A binder for the small ribosomal subunit protein bS6, from a candidate division WOR-3 bacterium, has a mixed surface to deal with. The site lies mostly on beta strands, where hydrophobic and aromatic side chains sit close to acidic and basic ones. Covering the oily parts means working right beside those charges.

The target sequence is: MTNHNKYECVIILSEKMSEEEINKINNDLKNIFQNCGANNIVLDKKEKRKFAYPIKKLEYGYYLFYKFESPAETIDKIKESIKHNENILRSYFINYGRD

The starting binder is a nanobody with this sequence: QVQLQESGGGLVQAGGSLRLSCTASGRTSRIHSSGWFRQAPGKEREFVATVIFIPRIIDYADSVKGRFTISRDNAKNTVYLQMNSLKPEDTAVYYCAAARRFTFRPEEEYDYWGQGTQVTVSS

In silico complex, binder last:
Amino acid sequence: MTNHNKYECVIILSEKMSEEEINKINNDLKNIFQNCGANNIVLDKKEKRKFAYPIKKLEYGYYLFYKFESPAETIDKIKESIKHNENILRSYFINYGRD
Amino acid sequence: QVQLQESGGGLVQAGGSLRLSCTASGRTSRIHSSGWFRQAPGKEREFVATVIFIPRIIDYADSVKGRFTISRDNAKNTVYLQMNSLKPEDTAVYYCAAARRFTFRPEEEYDYWGQGTQVTVSS
């Protein structure tokens, strides 16, 4: 399928989350990505980092980096599915395929 | 095509400072991170510093942490490396690199490379 793009995203979670809660949300996100049309979904790395500026008075967050492949329309579906999750502070998506 | 142009290298005495610049031109809208690597004679090229543009994330090699600062001027498509408290062991060719993905240290994940600029720190 020539219409599948390679994407990477970073999901920023609250520092208040436990390891168990992070594992659960990781599983939930993979399911959401798959249900929206993504394939080959990998959690590439997970890191706790200090914010350049506080978000909701938090100084740190957990940064989850995902790689996946999907049609472009999958991105808006994912954003819609996660927009009301209060534990997800920010999400950023990039298409890193060919120029 | 993206082209990277380094500038600011030169000769400096130990304890001194230099500021390197890397300006990107071409199809720069797909670049999401940029960094600096260096290679001393007879050694492998090594990671120095990186910045992921959005969200902003900065990382440094342990050997330069506290002495070097990476920054970016979004309006000029320019990434800077401020090098303070320079040591003779900082002598190297410094390469600017840019990537289309969220990347940090693995040089193989960087898509575009500058030609390098020589930094020489005399004792």

All structures and outcomes here are computed, and no experiment backs them. Residues are numbered sequentially along each chain, without an antibody numbering scheme. Each design makes one edit to the template, the best design so far, and is compared with it.

## Design 1: position 55

Changing P to G at position 55, in CDR2, gives a design that underperforms in silico. The proline rests against the target's V10 and Y92, whereas glycine only grazes Y92. Other contacts shuffle: the binder's I57 leaves the target's R49 and F65 for Y92, and the binder's D59 pairs with R49. Proline probably supplies both hydrophobic cover and loop stiffness, and it stays.

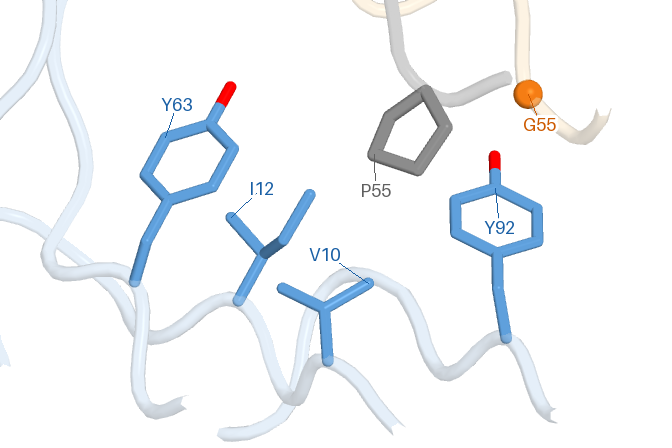
P to G at position 55 near V10, I12, Y63 and Y92, with the old side chain in gray, the new one in orange and target residues in blue. Here and below, any dashes link polar atoms that lie close in one sampled model; the text goes by what most predictions agree on, which may be fewer bonds.

## Design 2: position 101

With R to G at position 101, in CDR3, the modelled interaction is essentially unchanged. The arginine lies against the target's E8 and Y96 and forms salt bridges with E8 and D44, though it is also near the like-charged K67. Glycine gives up the bridges and escapes that repulsion. New contacts may also compensate, as the binder's D59 pairs with the target's R49 and the backbone of the binder's F102 hydrogen-bonds to K45. The template keeps R101.

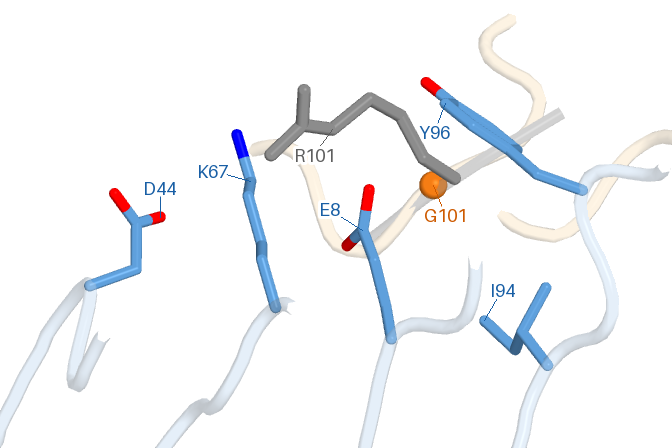
R to G at position 101, shown with the target's E8, D44, K67, I94 and Y96.

## Design 3: position 57

The edit I to V at position 57, in CDR2, leaves the design about as likely to bind, by the model. Isoleucine touches the target's R49, Y63 and F65, and the shorter valine keeps R49 and Y63. The binder's I52 moves against F65, which may make up the difference, and D59 again pairs with the target's R49. The edit is not kept.

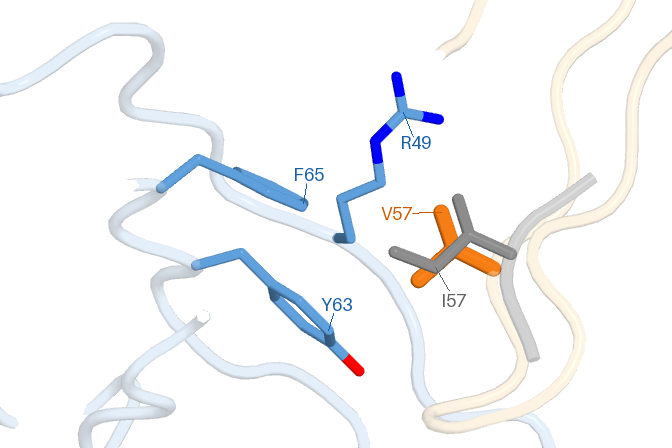
I to V at position 57 beside the target's R49, Y63 and F65.

## Design 4: position 52

Trimming I to V at position 52, also in CDR2, makes no real difference in silico. The isoleucine only brushes the target's F65, and valine has no consistent contact, so there seems to be little to lose. The template stays as it is.

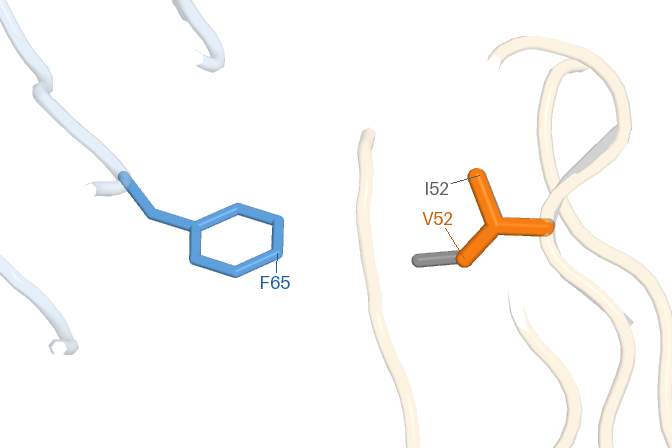
I to V at position 52, with the target's F65.

## Design 5: position 54

When I becomes R at position 54, in CDR2, the modelled interaction gets stronger. Both side chains lie against the target's Y92, so the contacts do not explain the gain. Arginine's flat, positive tip can interact well with an aromatic ring, and it tolerates water better than isoleucine, but either reason is conjecture here. This design becomes the template.

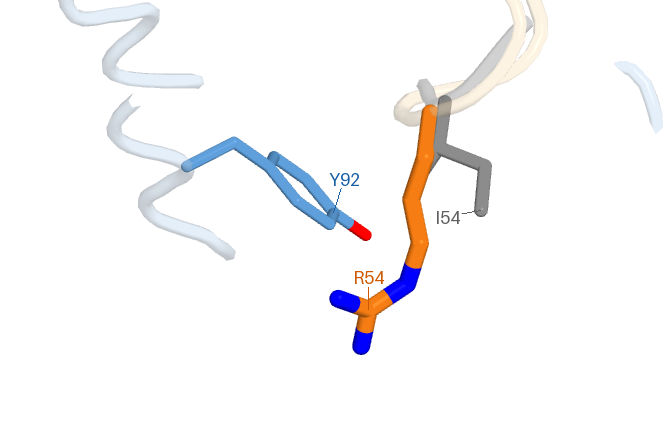
I to R at position 54 next to the target's Y92.

## Design 6: position 101

Swapping R to Y at position 101 makes the design far less likely to bind, by the model. In this template the arginine bridges to the target's E8 and leans on Y96, and tyrosine keeps only Y96. Glycine also lost the bridge, at no clear cost on the earlier template, so the trouble may include fitting a stiff ring into this charged spot. R101 remains.

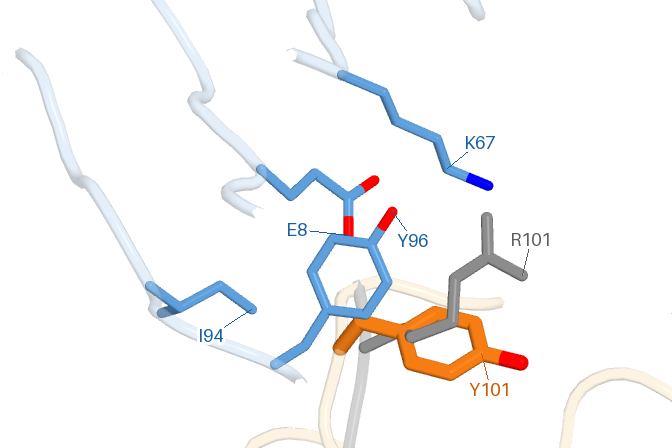
R to Y at position 101 among the target's E8, K67, I94 and Y96.

## Design 7: position 54

A design with R to Y at position 54 underperforms the template in silico. Arginine sits firmly against the target's Y92, while the new tyrosine hardly reaches it. Two aromatic residues need the right geometry to stack, and the loop may not offer it. The arginine stays.

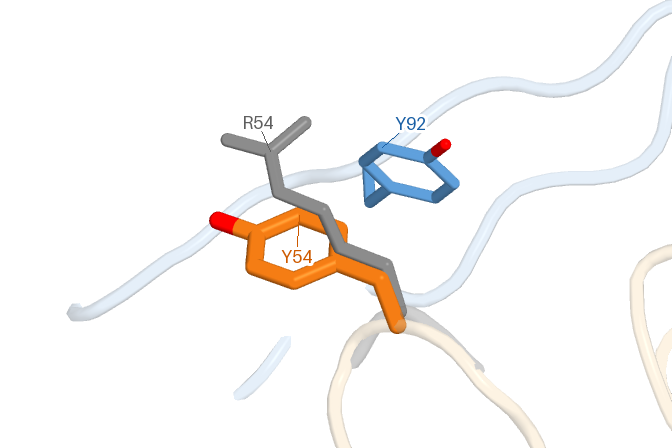
R to Y at position 54, drawn with the target's Y92.

## Design 8: position 101

The modelled interaction gets weaker with R to K at position 101. Lysine still touches the target's Y96 and still puts a positive charge near K67, but it no longer engages E8. It appears to keep arginine's drawback without the offsetting salt bridge. A new backbone hydrogen bond from the binder's I58 to the target's R49 does not rescue it, and the edit is dropped.

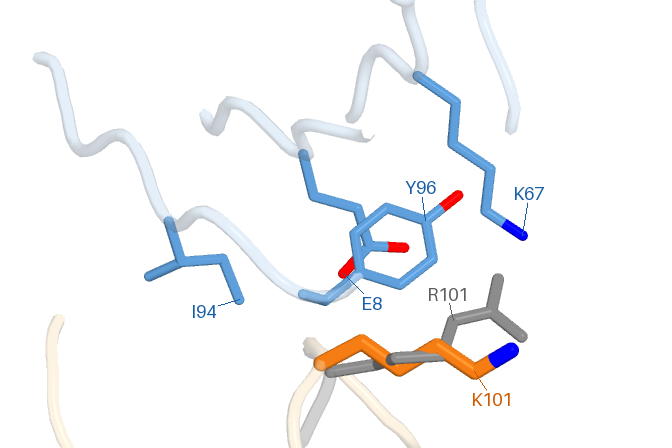
R to K at position 101, with E8, K67, I94 and Y96 of the target.

## Design 9: position 102

Replacing F with E at position 102, in CDR3, leaves a design that underperforms badly in silico. The phenylalanine nestles among the target's E8, C9, V10, F65 and I94, and its backbone hydrogen-bonds to E8. With glutamate, the model cannot place the binder reliably, so there are no new contacts to read. A negative charge would plausibly suit neither this oily patch nor the neighbouring E8. F102 is retained.

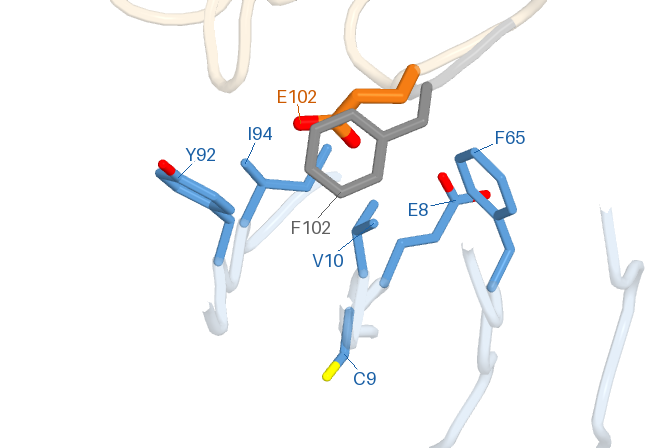
F to E at position 102, laid onto the earlier design's pose, with the target's E8, C9, V10, F65, Y92 and I94.

## Design 10: position 104

Going from F to L at position 104, in CDR3, yields a design that outperforms the template in silico. Phenylalanine lies against the target's K45, R49 and F65, whereas leucine merely skims R49. Meanwhile the binder's F102 adds a contact with the target's Y92. The smaller side chain may let the loop settle more comfortably, although the contacts do not establish that. L104 is carried forward in the new template.

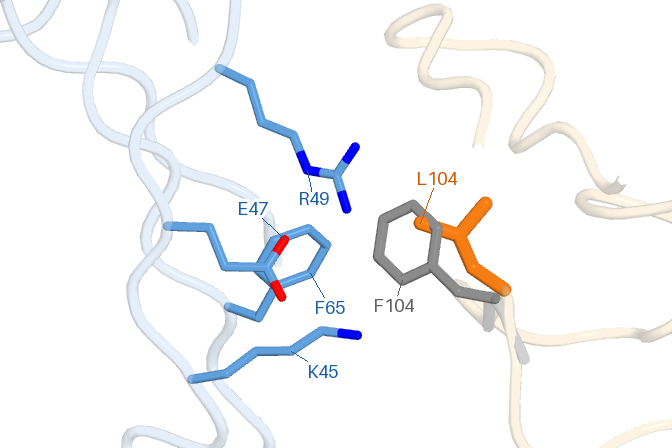
F to L at position 104 near the target's K45, E47, R49 and F65.

## Design 11: position 101

With R to V at position 101, the modelled interaction gets much weaker. Valine keeps the contact with the target's Y96 but loses E8, and the binder's F102 slips off the target's Y92. Like tyrosine, valine may take up room without offering the glutamate a partner or giving the loop glycine's freedom. The template is unchanged.

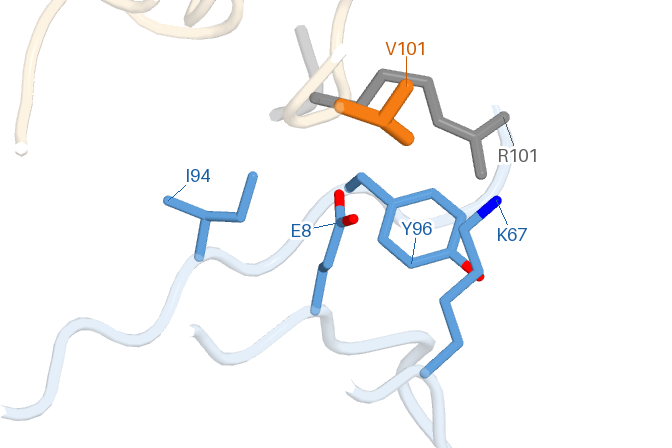
R to V at position 101 alongside the target's E8, K67, I94 and Y96.

## Design 12: position 30

Shortening R to S at position 30, in CDR1, leaves the design on a par with the template in silico. The arginine touches the target's last residue, D99, and hydrogen-bonds to its backbone, while serine makes no lasting contact. Chain ends are often mobile, which may be why this bond counts for little. The binder's F102 also loses the target's Y92, with no evident penalty. R30 stays.

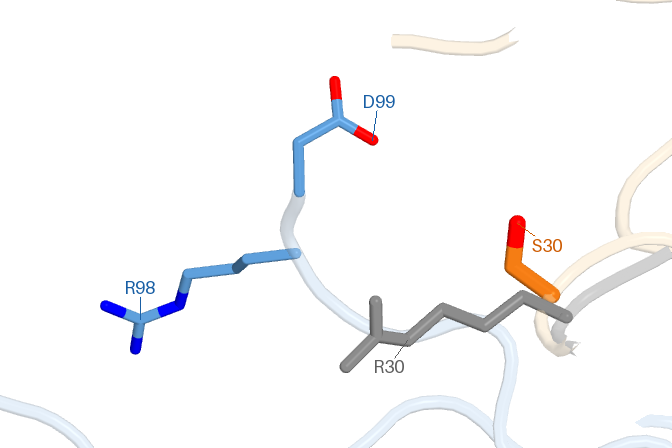
R to S at position 30, with the target's R98 and D99.

## Design 13: position 54

The edit R to Y at position 54, now on the template carrying L104, makes the design much less likely to bind, by the model. This time tyrosine does rest on the target's Y92, as arginine does. The binder's I58 gains a backbone hydrogen bond to the target's R49, and F102 loses Y92, but these shifts hardly explain so large a drop. Simply touching Y92 seems not to be enough, and R54 is kept.

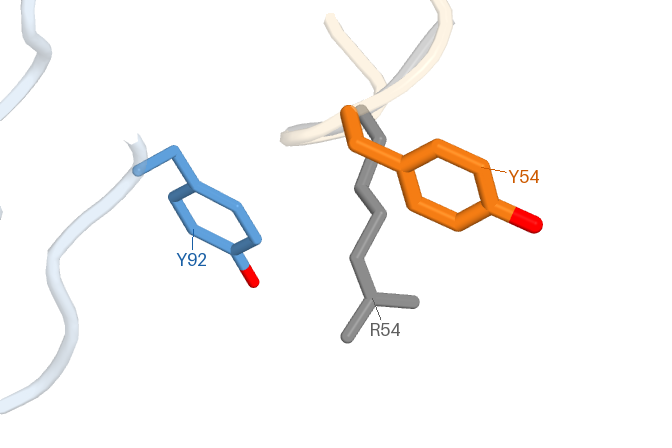
R to Y at position 54 in the L104 template, beside the target's Y92.

## Design 14: position 57

Changing I to Q at position 57 sharply weakens the modelled interaction. Glutamine stays against the target's R49 and Y63 and adds hydrogen bonds to Y63 and the K50 backbone, but it loses F65. The binder's R100 gains a bond to the target's Y96 backbone, while the salt bridge that the template's D59 makes with R49 disappears. Valine also lost F65 and was tolerated, so the likelier problem is a polar group in a hydrophobic spot. The template keeps I57.

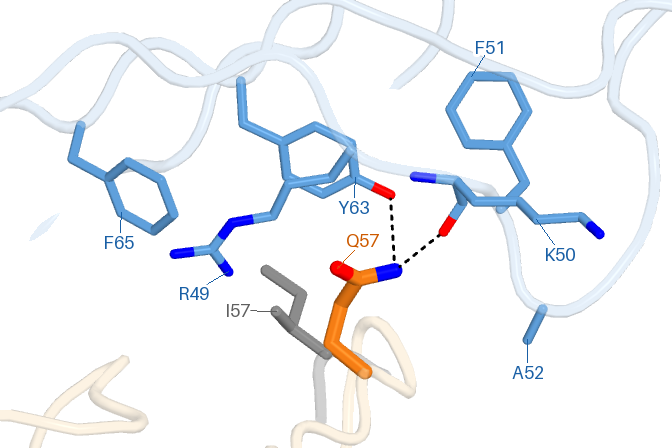
I to Q at position 57 among the target's R49, K50, F51, A52, Y63 and F65.

## Design 15: position 101

Reversing the charge with R to D at position 101 gives a design that underperforms by a wide margin in silico. The arginine pairs with the target's E8, whereas the aspartate variant finds no trustworthy binding arrangement. An acid might seem a good match for the target's K67, but repulsion from E8 probably outweighs that. The edit is discarded.

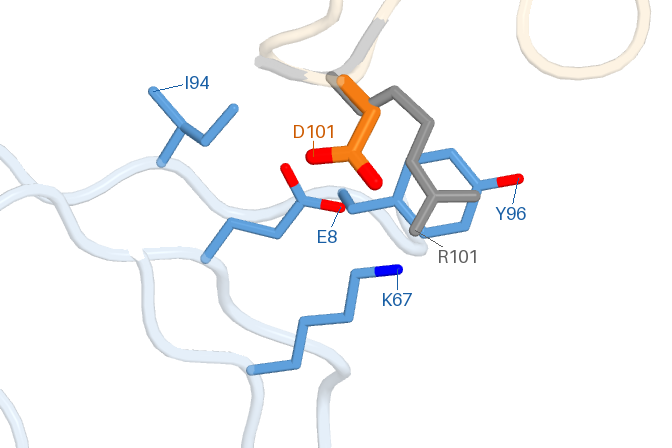
R to D at position 101, laid onto the earlier design's pose, with the target's E8, K67, I94 and Y96.

## Design 16: position 102

After F to Y at position 102, the design is far less likely to bind, by the model. The template's phenylalanine is surrounded by the target's E8, C9, V10, F65, Y92 and I94. Tyrosine adds only a hydroxyl, yet the model can no longer settle on a placement. This suggests a snug, nonpolar seat with no room or partner for that group. F102 stays.

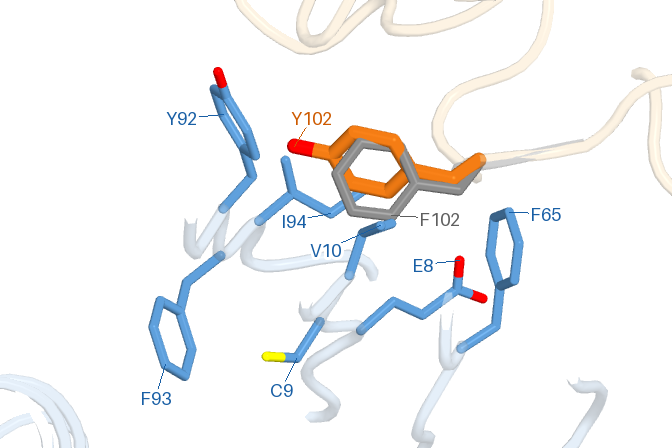
F to Y at position 102, laid onto the earlier design's pose, with the target's E8, C9, V10, F65, Y92, F93 and I94.

## Design 17: position 57

The modelled interaction gets weaker when I becomes Y at position 57. Tyrosine retains isoleucine's contacts with the target's R49, Y63 and F65 and adds hydrogen bonds to E47 and R49. The binder's I52 and I58 also gain contacts, but D59 loses its salt bridge to R49 and F102 leaves Y92. As with glutamine, the added bonds may not repay the disturbance around R49. The edit is not adopted.

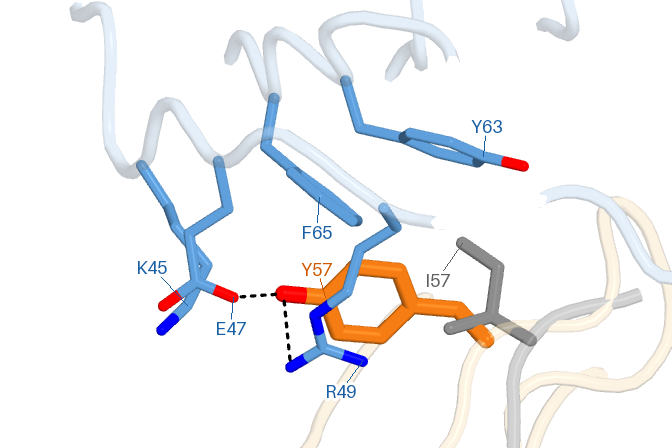
I to Y at position 57 near the target's K45, E47, R49, Y63 and F65.

## Design 18: position 30

Exchanging R for K at position 30 leaves the modelled interaction about where it was. The hydrogen bond moves from the backbone of the target's D99 to that of R98. The binder's R101 gains a hydrogen bond to the target's Y96, and F102 loses Y92. Together with the serine result, this suggests a forgiving position, and the template keeps R30.

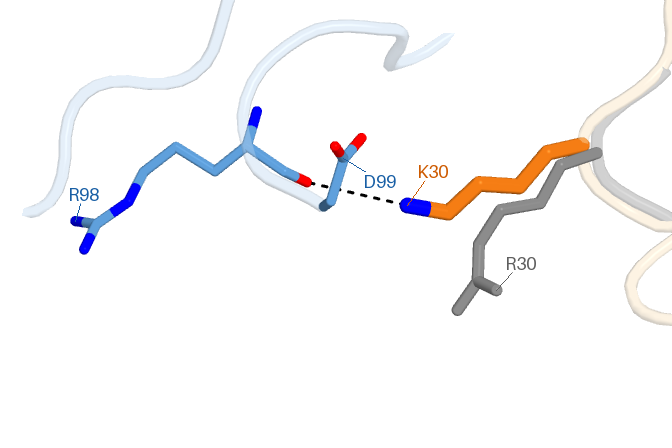
R to K at position 30 beside the target's R98 and D99.

## What the target wants

The best design overall is design 10, which carries I to R at position 54 and F to L at position 104. It far outperforms the starting nanobody in silico, and its interface is predicted with confidence.

Its sequence is: QVQLQESGGGLVQAGGSLRLSCTASGRTSRIHSSGWFRQAPGKEREFVATVIFRPRIIDYADSVKGRFTISRDNAKNTVYLQMNSLKPEDTAVYYCAAARRFTLRPEEEYDYWGQGTQVTVSS

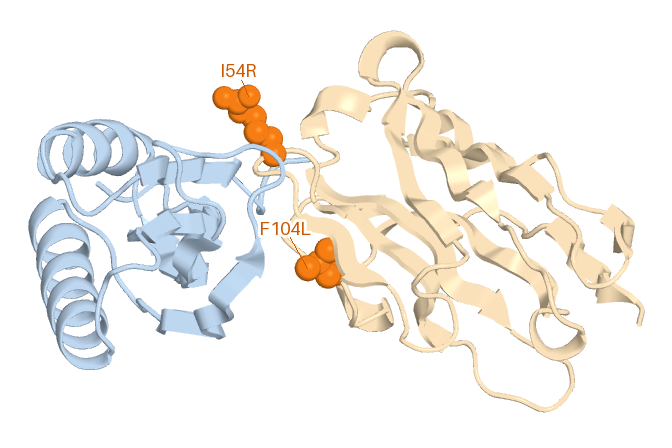
The final complex, with the target in pale blue, the binder in pale orange and the side chains that differ from the start as orange spheres.

The predictions favor a hydrophobic centre, with the binder's F102 seated among the target's V10, F65, Y92 and I94 and its backbone bonded to E8. In CDR2 they favor P55 over the target's V10, I12, Y63 and Y92, and a compact aliphatic residue, I or V, at position 57 against R49 and Y63.

Around that centre, the predictions prefer arginine at binder position 54, against the target's Y92, and leucine over phenylalanine at 104. Arginine is also the safest choice at 101, where it pairs with the target's E8; only glycine matches it, and that on the starting template. Binder positions 30 and 52 tolerate the edits tried.

By the model, the things to avoid are an acid or an added hydroxyl at 102, glycine at 55, tyrosine at 54, and K, V, Y or D at 101. Polar side chains at 57 also fare poorly despite their extra hydrogen bonds. On this surface the predictions favor side chains that suit their surroundings over those that simply add contacts.